# Designing a minibinder against a tetratricopeptide repeat protein

The target is a tetratricopeptide repeat protein from Pseudomonadota, possibly a single domain of it.

Target sequence: MRQVLEKLLQDGKDDALLRFTLGSICLQEADLETALAHVERAIAFDPDYSAAWKLRGAILHKLARFEEAIQVWREGRAVAERKGDLQAAKEIGVFLKRLERQCIAANRND

The starting binder has 80 residues: SAKELKEFIRFFIRFIPDEEDAEELEEALEKAEPVNEEEIDKLFDKLIEVLENPPPSEDVPSPEKIRELYEAVKEVVKKQ

A model of the two together, with the target as the first chain:
Amino acid sequence: MRQVLEKLLQDGKDDALLRFTLGSICLQEADLETALAHVERAIAFDPDYSAAWKLRGAILHKLARFEEAIQVWREGRAVAERKGDLQAAKEIGVFLKRLERQCIAANRND
Amino acid sequence: SAKELKEFIRFFIRFIPDEEDAEELEEALEKAEPVNEEEIDKLFDKLIEVLENPPPSEDVPSPEKIRELYEAVKEVVKKQ
């Protein structure tokens, strides 16, 4: 499927969903930098795309860029809250709280 | 081939909120043969139906946009 979607990009079809889908597939294949580039383009097309913000944080987390993942998930939660998507906001909040606790614990365990 | 279309549908099953509906569609999709394009198109229509009722959260991509992308993928697969 990835090759077919990349063909669509080559043919000039480019939008938020195509980029989000490619970002998701690249993440599944552990192609993390490509995944990040795609999901950043998805957000550029639609800054209110809560799922794309959630995905961007997940990619950054896999890259071990934890402080960036925290910032992205905070922004994604705010987007979901503004749109009234309480389930999405709750899900992002769980990931965010878990990662924040991880980072605090790492700083305390000298 | 229509193998890519099955993969497309399987990818979007993850957005179905009801686990029973997701499992039912996954099972039907697994049994569908790639050469049976009519059956695969019917399974796609079922995916859209399930995603539209109830209306999706913001974590679920727009069913209209998913259909638009599905049709574009079909055009590429057709030319391979």

The site spans the target's N-terminal region, from M1 to Q28, and a second patch around K83 to Q87. Binder helices 1 and 4 face the first, and a binder loop faces the second. All structures and outcomes here are computed, and no binding has been measured.

Each candidate adds binder substitutions to the current lead, initially the starting design, and is compared with it. Residues belong to the binder unless marked as the target's.

## Candidate 1

Problem: What does E7I + F8V + Q80L do?

Solution: It ranks far lower, with no reliable pose. In the current lead, E7 and F8 rest against target M1, and E7 hydrogen-bonds to its backbone. Isoleucine cannot make that side-chain bond and valine offers less surface, which may explain the loss.

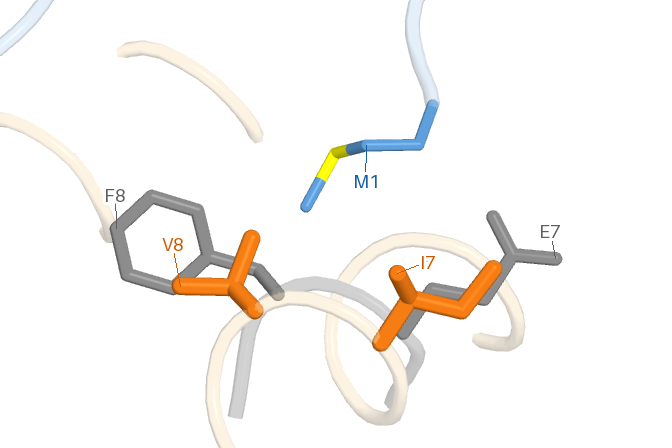
E7I + F8V near target M1, with old side chains gray, new ones orange and target residues blue. In every panel, a dashed line is a polar contact in that particular model; the discussion ignores those that don't recur across predictions.

## Candidate 2

Problem: How does E4L + F8W fare?

Solution: It underperforms badly in silico. L4 now meets target M1, and W8 reaches beyond it to target L5 and T21, but E7 loses its hydrogen bond. The added bulk may displace helix 1.

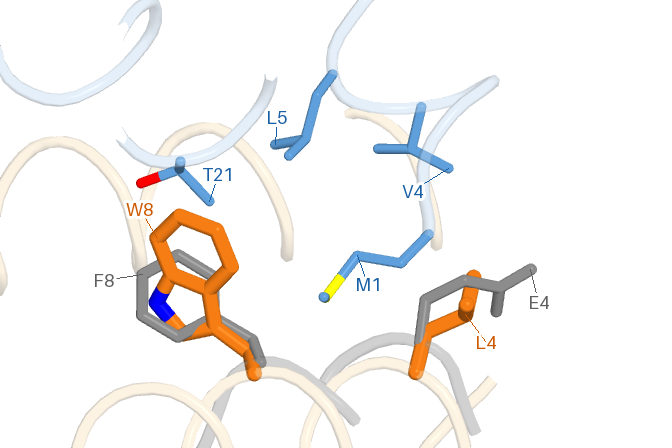
E4L + F8W with target M1, V4, L5 and T21.

## Candidate 3

Problem: Does D59E + V76G help?

Solution: It ranks lower. E59 keeps the loop's salt bridge to target K54. On helix 4, however, V76 covers target V4, K7 and L8, whereas glycine only grazes target V4. Lost packing and glycine's poor helix propensity are plausible causes.

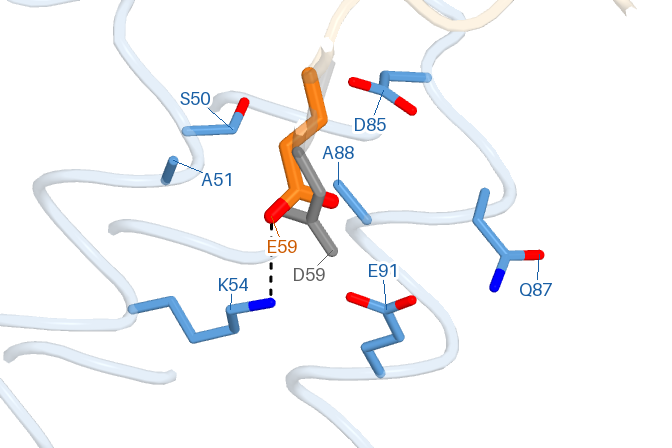
D59E with target residues including K54, D85 and E91.

## Candidate 4

Problem: What follows from E4S + I66L?

Solution: The ranking holds about level, and the current lead stays. Position 4 remains peripheral. L66 sits more firmly against target L17, while D59 loses its backbone bond to target D85, so the changes may offset each other.

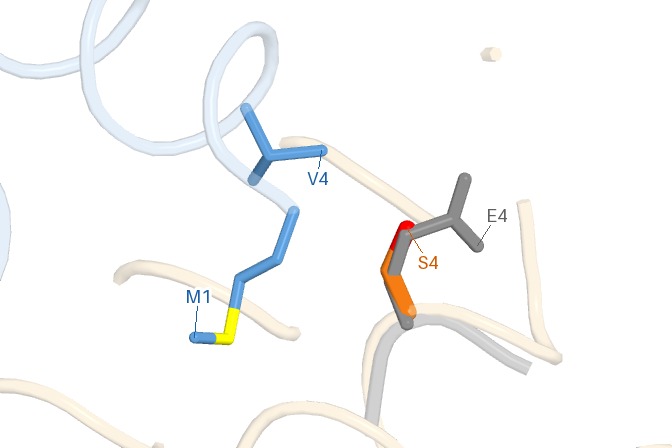
E4S beside target M1 and V4.

## Candidate 5

Problem: How does F11D + R14Y compare?

Solution: It is far inferior by the score, and no dependable pose emerges. F11 spans target M1, T21 and S24, while R14 is marginal. Replacing that broad ring with a small, charged group is the likelier cause.

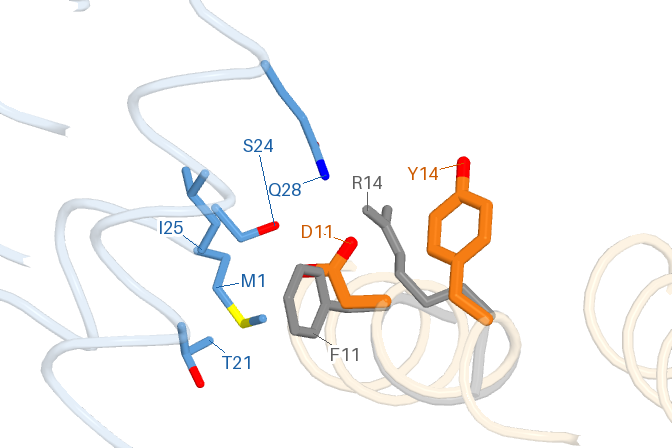
F11D + R14Y with target M1, T21, S24, I25 and Q28.

## Candidate 6

Problem: What about F11L + D59N?

Solution: The modelled interface deteriorates. L11 trades the ring's contacts for target I25, suggesting that hydrophobicity alone is insufficient. N59 replaces likely repulsion from target E91 with a hydrogen bond, but gives up the salt bridge to target K54.

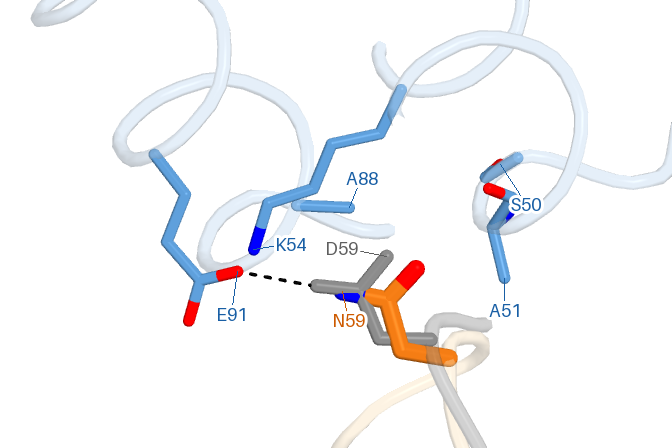
D59N with target residues including K54, A88 and E91.

## Candidate 7

Problem: Where does S57A + D59E + V76I rank?

Solution: It roughly ties, leaving the current lead in place. A57 gains a backbone hydrogen bond to target L86, and E59 takes over the salt bridge to target K83 from E58. I76 preserves valine's hydrophobic contacts.

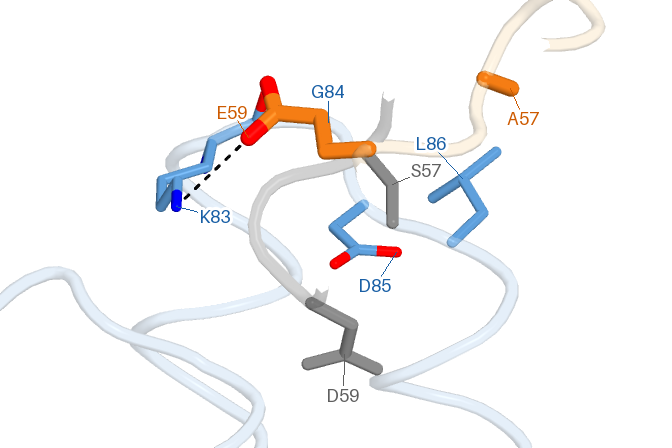
S57A + D59E near target K83 to L86, with the old binder laid onto the new pose.

## Candidate 8

Problem: What is the effect of E49K + S57N + D59E?

Solution: It outperforms in silico and becomes the current lead. S57 only brushes target D85, whereas N57 forms backbone-to-backbone hydrogen bonds with target L86 and Q87. E59 switches from target K54 to K83, and K49 makes no steady contact. The extra backbone pairing may distinguish this from candidate 7, though no substitution is isolated.

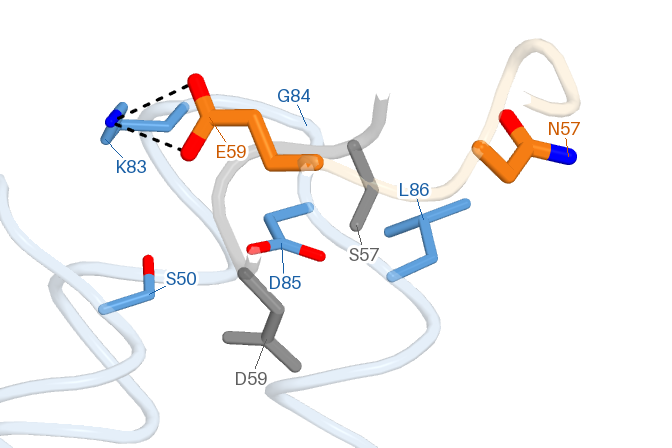
S57N + D59E near target S50 and K83 to L86, with the old binder laid onto the new pose.

## Candidate 9

Problem: Does E4D + E58S + S62A change anything?

Solution: The ranking hardly moves, so none is kept. D4 gains a hydrogen bond to the backbone of target M1. Meanwhile, position 58 leaves target Q87 and N57 loses its bond to target L86, perhaps cancelling that gain. Position 62 stays clear of the target.

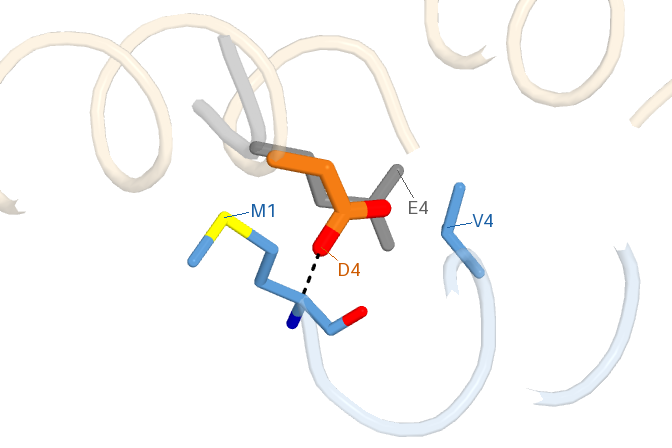
E4D beside target M1 and V4.

## Candidate 10

Problem: How does R14A + I66F perform?

Solution: It is expected to reduce affinity sharply. A14 loses arginine's hydrogen bond to target S24. F66 still meets target L17, but E4 and E7 lose their hold on the target's N-terminus, suggesting that the larger ring shifts the helices.

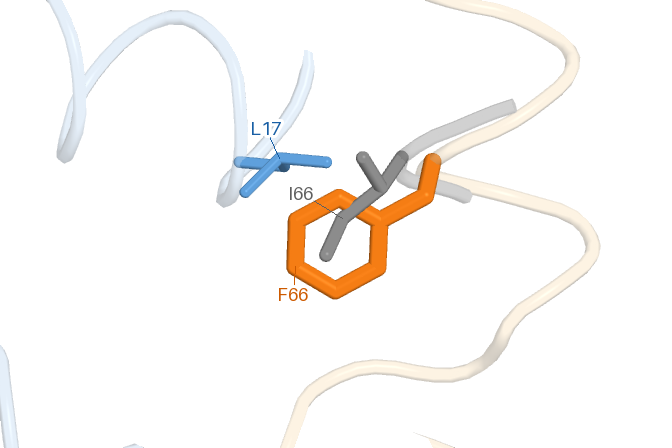
I66F beside target L17.

## Candidate 11

Problem: What comes of F8D + F11L + L69Q?

Solution: It ranks much lower. D8 puts a charge against target M1, L11 again moves to target I25, and polar Q69 only skims target L17, which leucine packs against. Even N57 loses its backbone bonds. Weakened hydrophobic packing probably unsettles the whole pose.

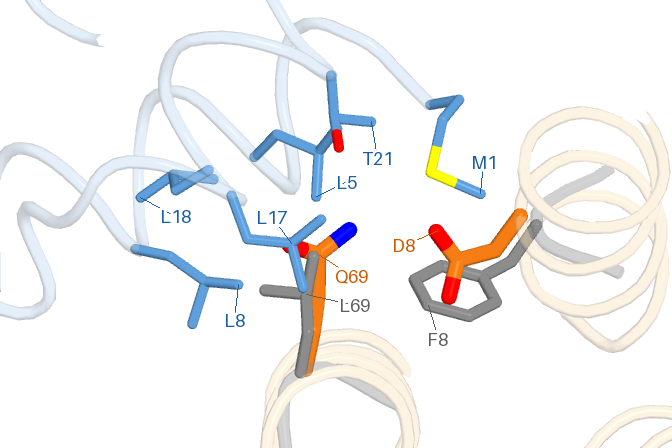
F8D + L69Q with target M1, L5, L8, L17, L18 and T21.

## Candidate 12

Problem: Is E58T + I66F an improvement?

Solution: It is inferior by the score. T58 retains only a glancing contact with target Q87. With F66 against target L17, the same N-terminal contacts disappear as in candidate 10, strengthening the suspicion that this ring is too large.

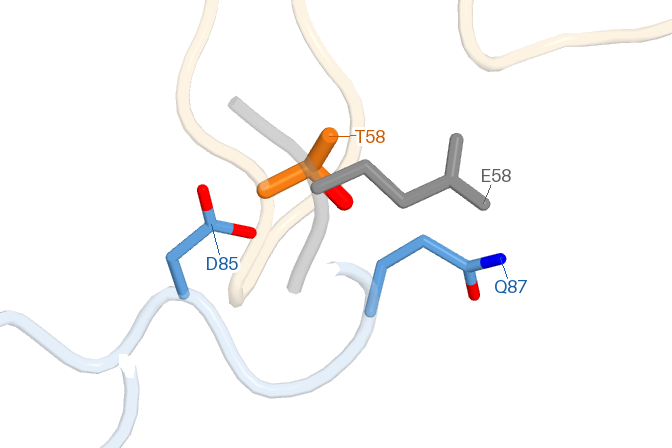
E58T beside target D85 and Q87.

## Candidate 13

Problem: What does E4D + E7D achieve?

Solution: It is expected to enhance affinity, and becomes the current lead. The hydrogen bond to the backbone of target M1 passes from position 7 to D4, and both aspartates lie against that methionine. Shorter acids may fit this end of the target better, although E4D brings no net gain in candidate 9.

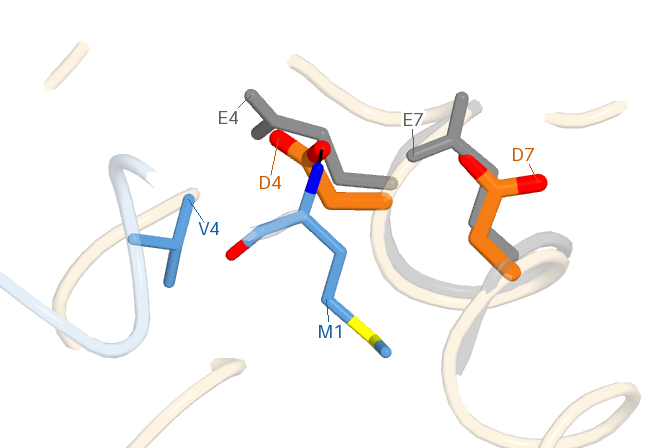
E4D + E7D beside target M1 and V4.

## Candidate 14

Problem: How is F12N + R14Q + E59P received?

Solution: It underperforms in silico. N12 abandons target L17, Q14 makes no steady contact, and P59 cannot form the salt bridge to target K83. N57 also loses its bond to target Q87. Either the helix or the loop could be responsible.

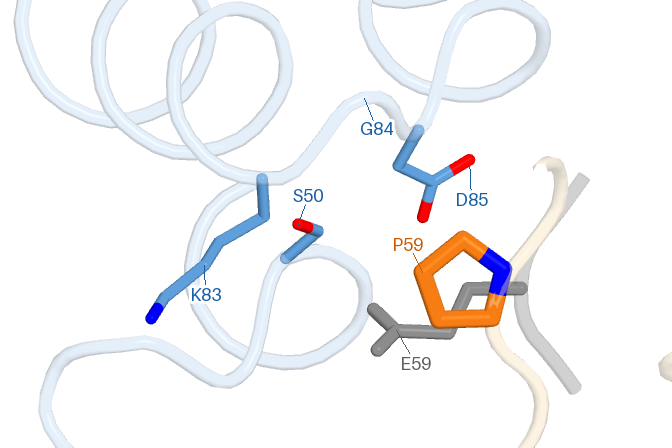
E59P with target S50, K83, G84 and D85.

## Candidate 15

Problem: What happens with F11Y + R14K?

Solution: It is comparable by the score and is not adopted. Y11 keeps the ring's contacts and adds a hydrogen bond to target S24, while K14 remains marginal. Preserving the aromatic shape seems to matter more than adding the hydroxyl.

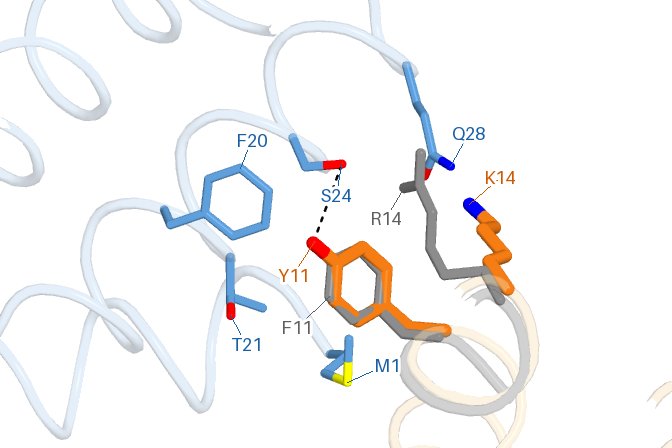
F11Y + R14K with target M1, F20, T21, S24 and Q28.

## Candidate 16

Problem: Where does D4I + F15Y + V77F land?

Solution: It ranks lower. Y15 still meets target F20, and F77 finds no steady partner. I4 contacts target M1 and V4 but lacks aspartate's hydrogen bond, and D7 leaves target M1. That polar anchor may be the costly loss.

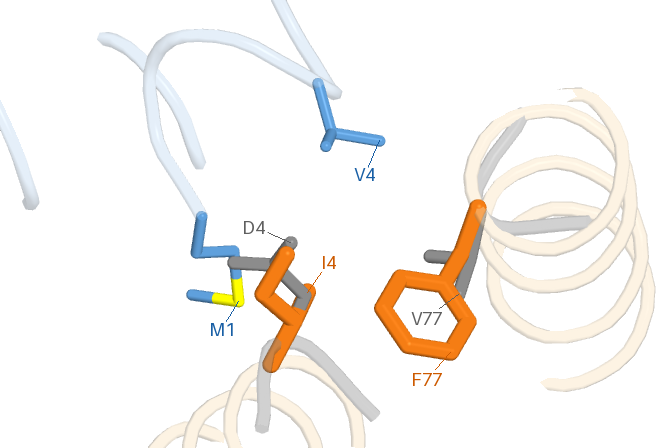
D4I + V77F near target M1 and V4.

## Candidate 17

Problem: How does S62K + I66V measure up?

Solution: It is superior by the score and becomes the current lead. Position 62 still has no steady target contact, and V66, like isoleucine, only brushes target L17. E59 gains a backbone bond to target D85, but the substituted residues' own contacts do not explain the result.

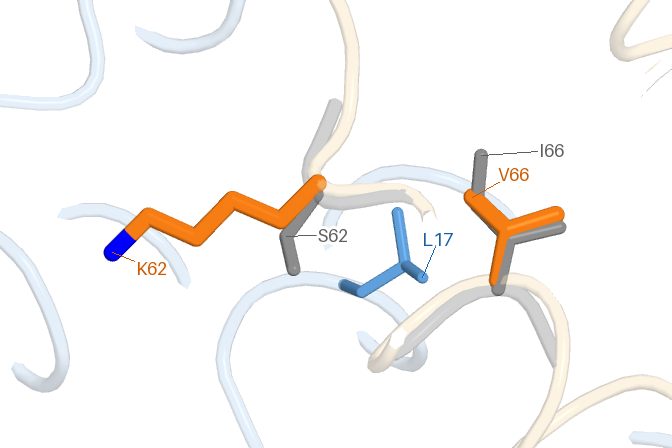
S62K + I66V near target L17.

## Candidate 18

Problem: What results from K65Y + A72L + V76D?

Solution: It underperforms severely in silico, without a trustworthy pose. K65 is peripheral, but A72 nestles against target L8 and K13, and V76 covers target V4, K7 and L8. Leucine may crowd the first spot, and aspartate would put charge on a largely nonpolar patch.

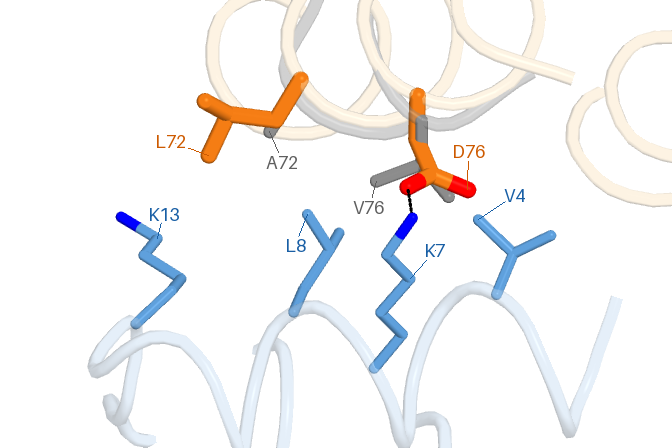
A72L + V76D with target V4, K7, L8 and K13.

## What the target wants

The best design is candidate 17, carrying E4D + E7D + E49K + S57N + D59E + S62K + I66V. It ranks far above the start, with a confidently predicted interface.

Final sequence: SAKDLKDFIRFFIRFIPDEEDAEELEEALEKAEPVNEEEIDKLFDKLIKVLENPPPNEEVPKPEKVRELYEAVKEVVKKQ

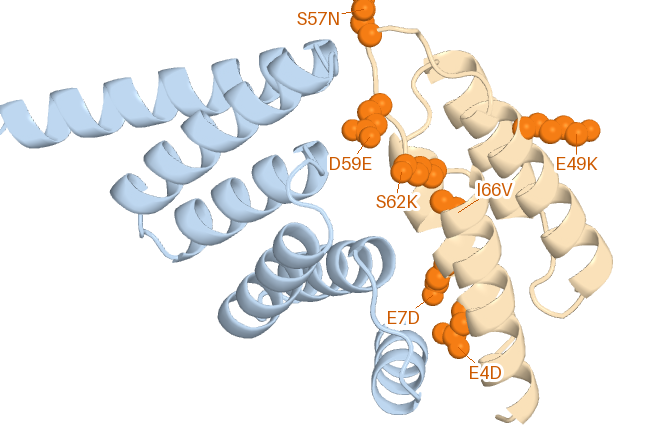
The final complex, with the target pale blue, the binder pale orange and side chains that differ from the start as orange spheres.

On helix 1, the predictions favor phenylalanines at 8, 11, 12 and 15, covering target M1, L17, F20, T21 and S24, with tyrosine tolerated at 11. Aspartates at 4 and 7 suit the target's N-terminus.

On helix 4, they favor nonpolar L69, A72, V73 and V76 against the surface around target V4, L8, L17 and L18, with isoleucine tolerated at 76. In the loop, they favor N57, whose backbone pairs with target L86 and Q87, and an acid at 59 reaching target K83.

Because substitutions come in groups, the cautions are inferences. The predictions disfavor charged or polar replacements at the hydrophobic contacts, leucine at 11, glycine at 76, and extra bulk such as tryptophan at 8 or phenylalanine at 66.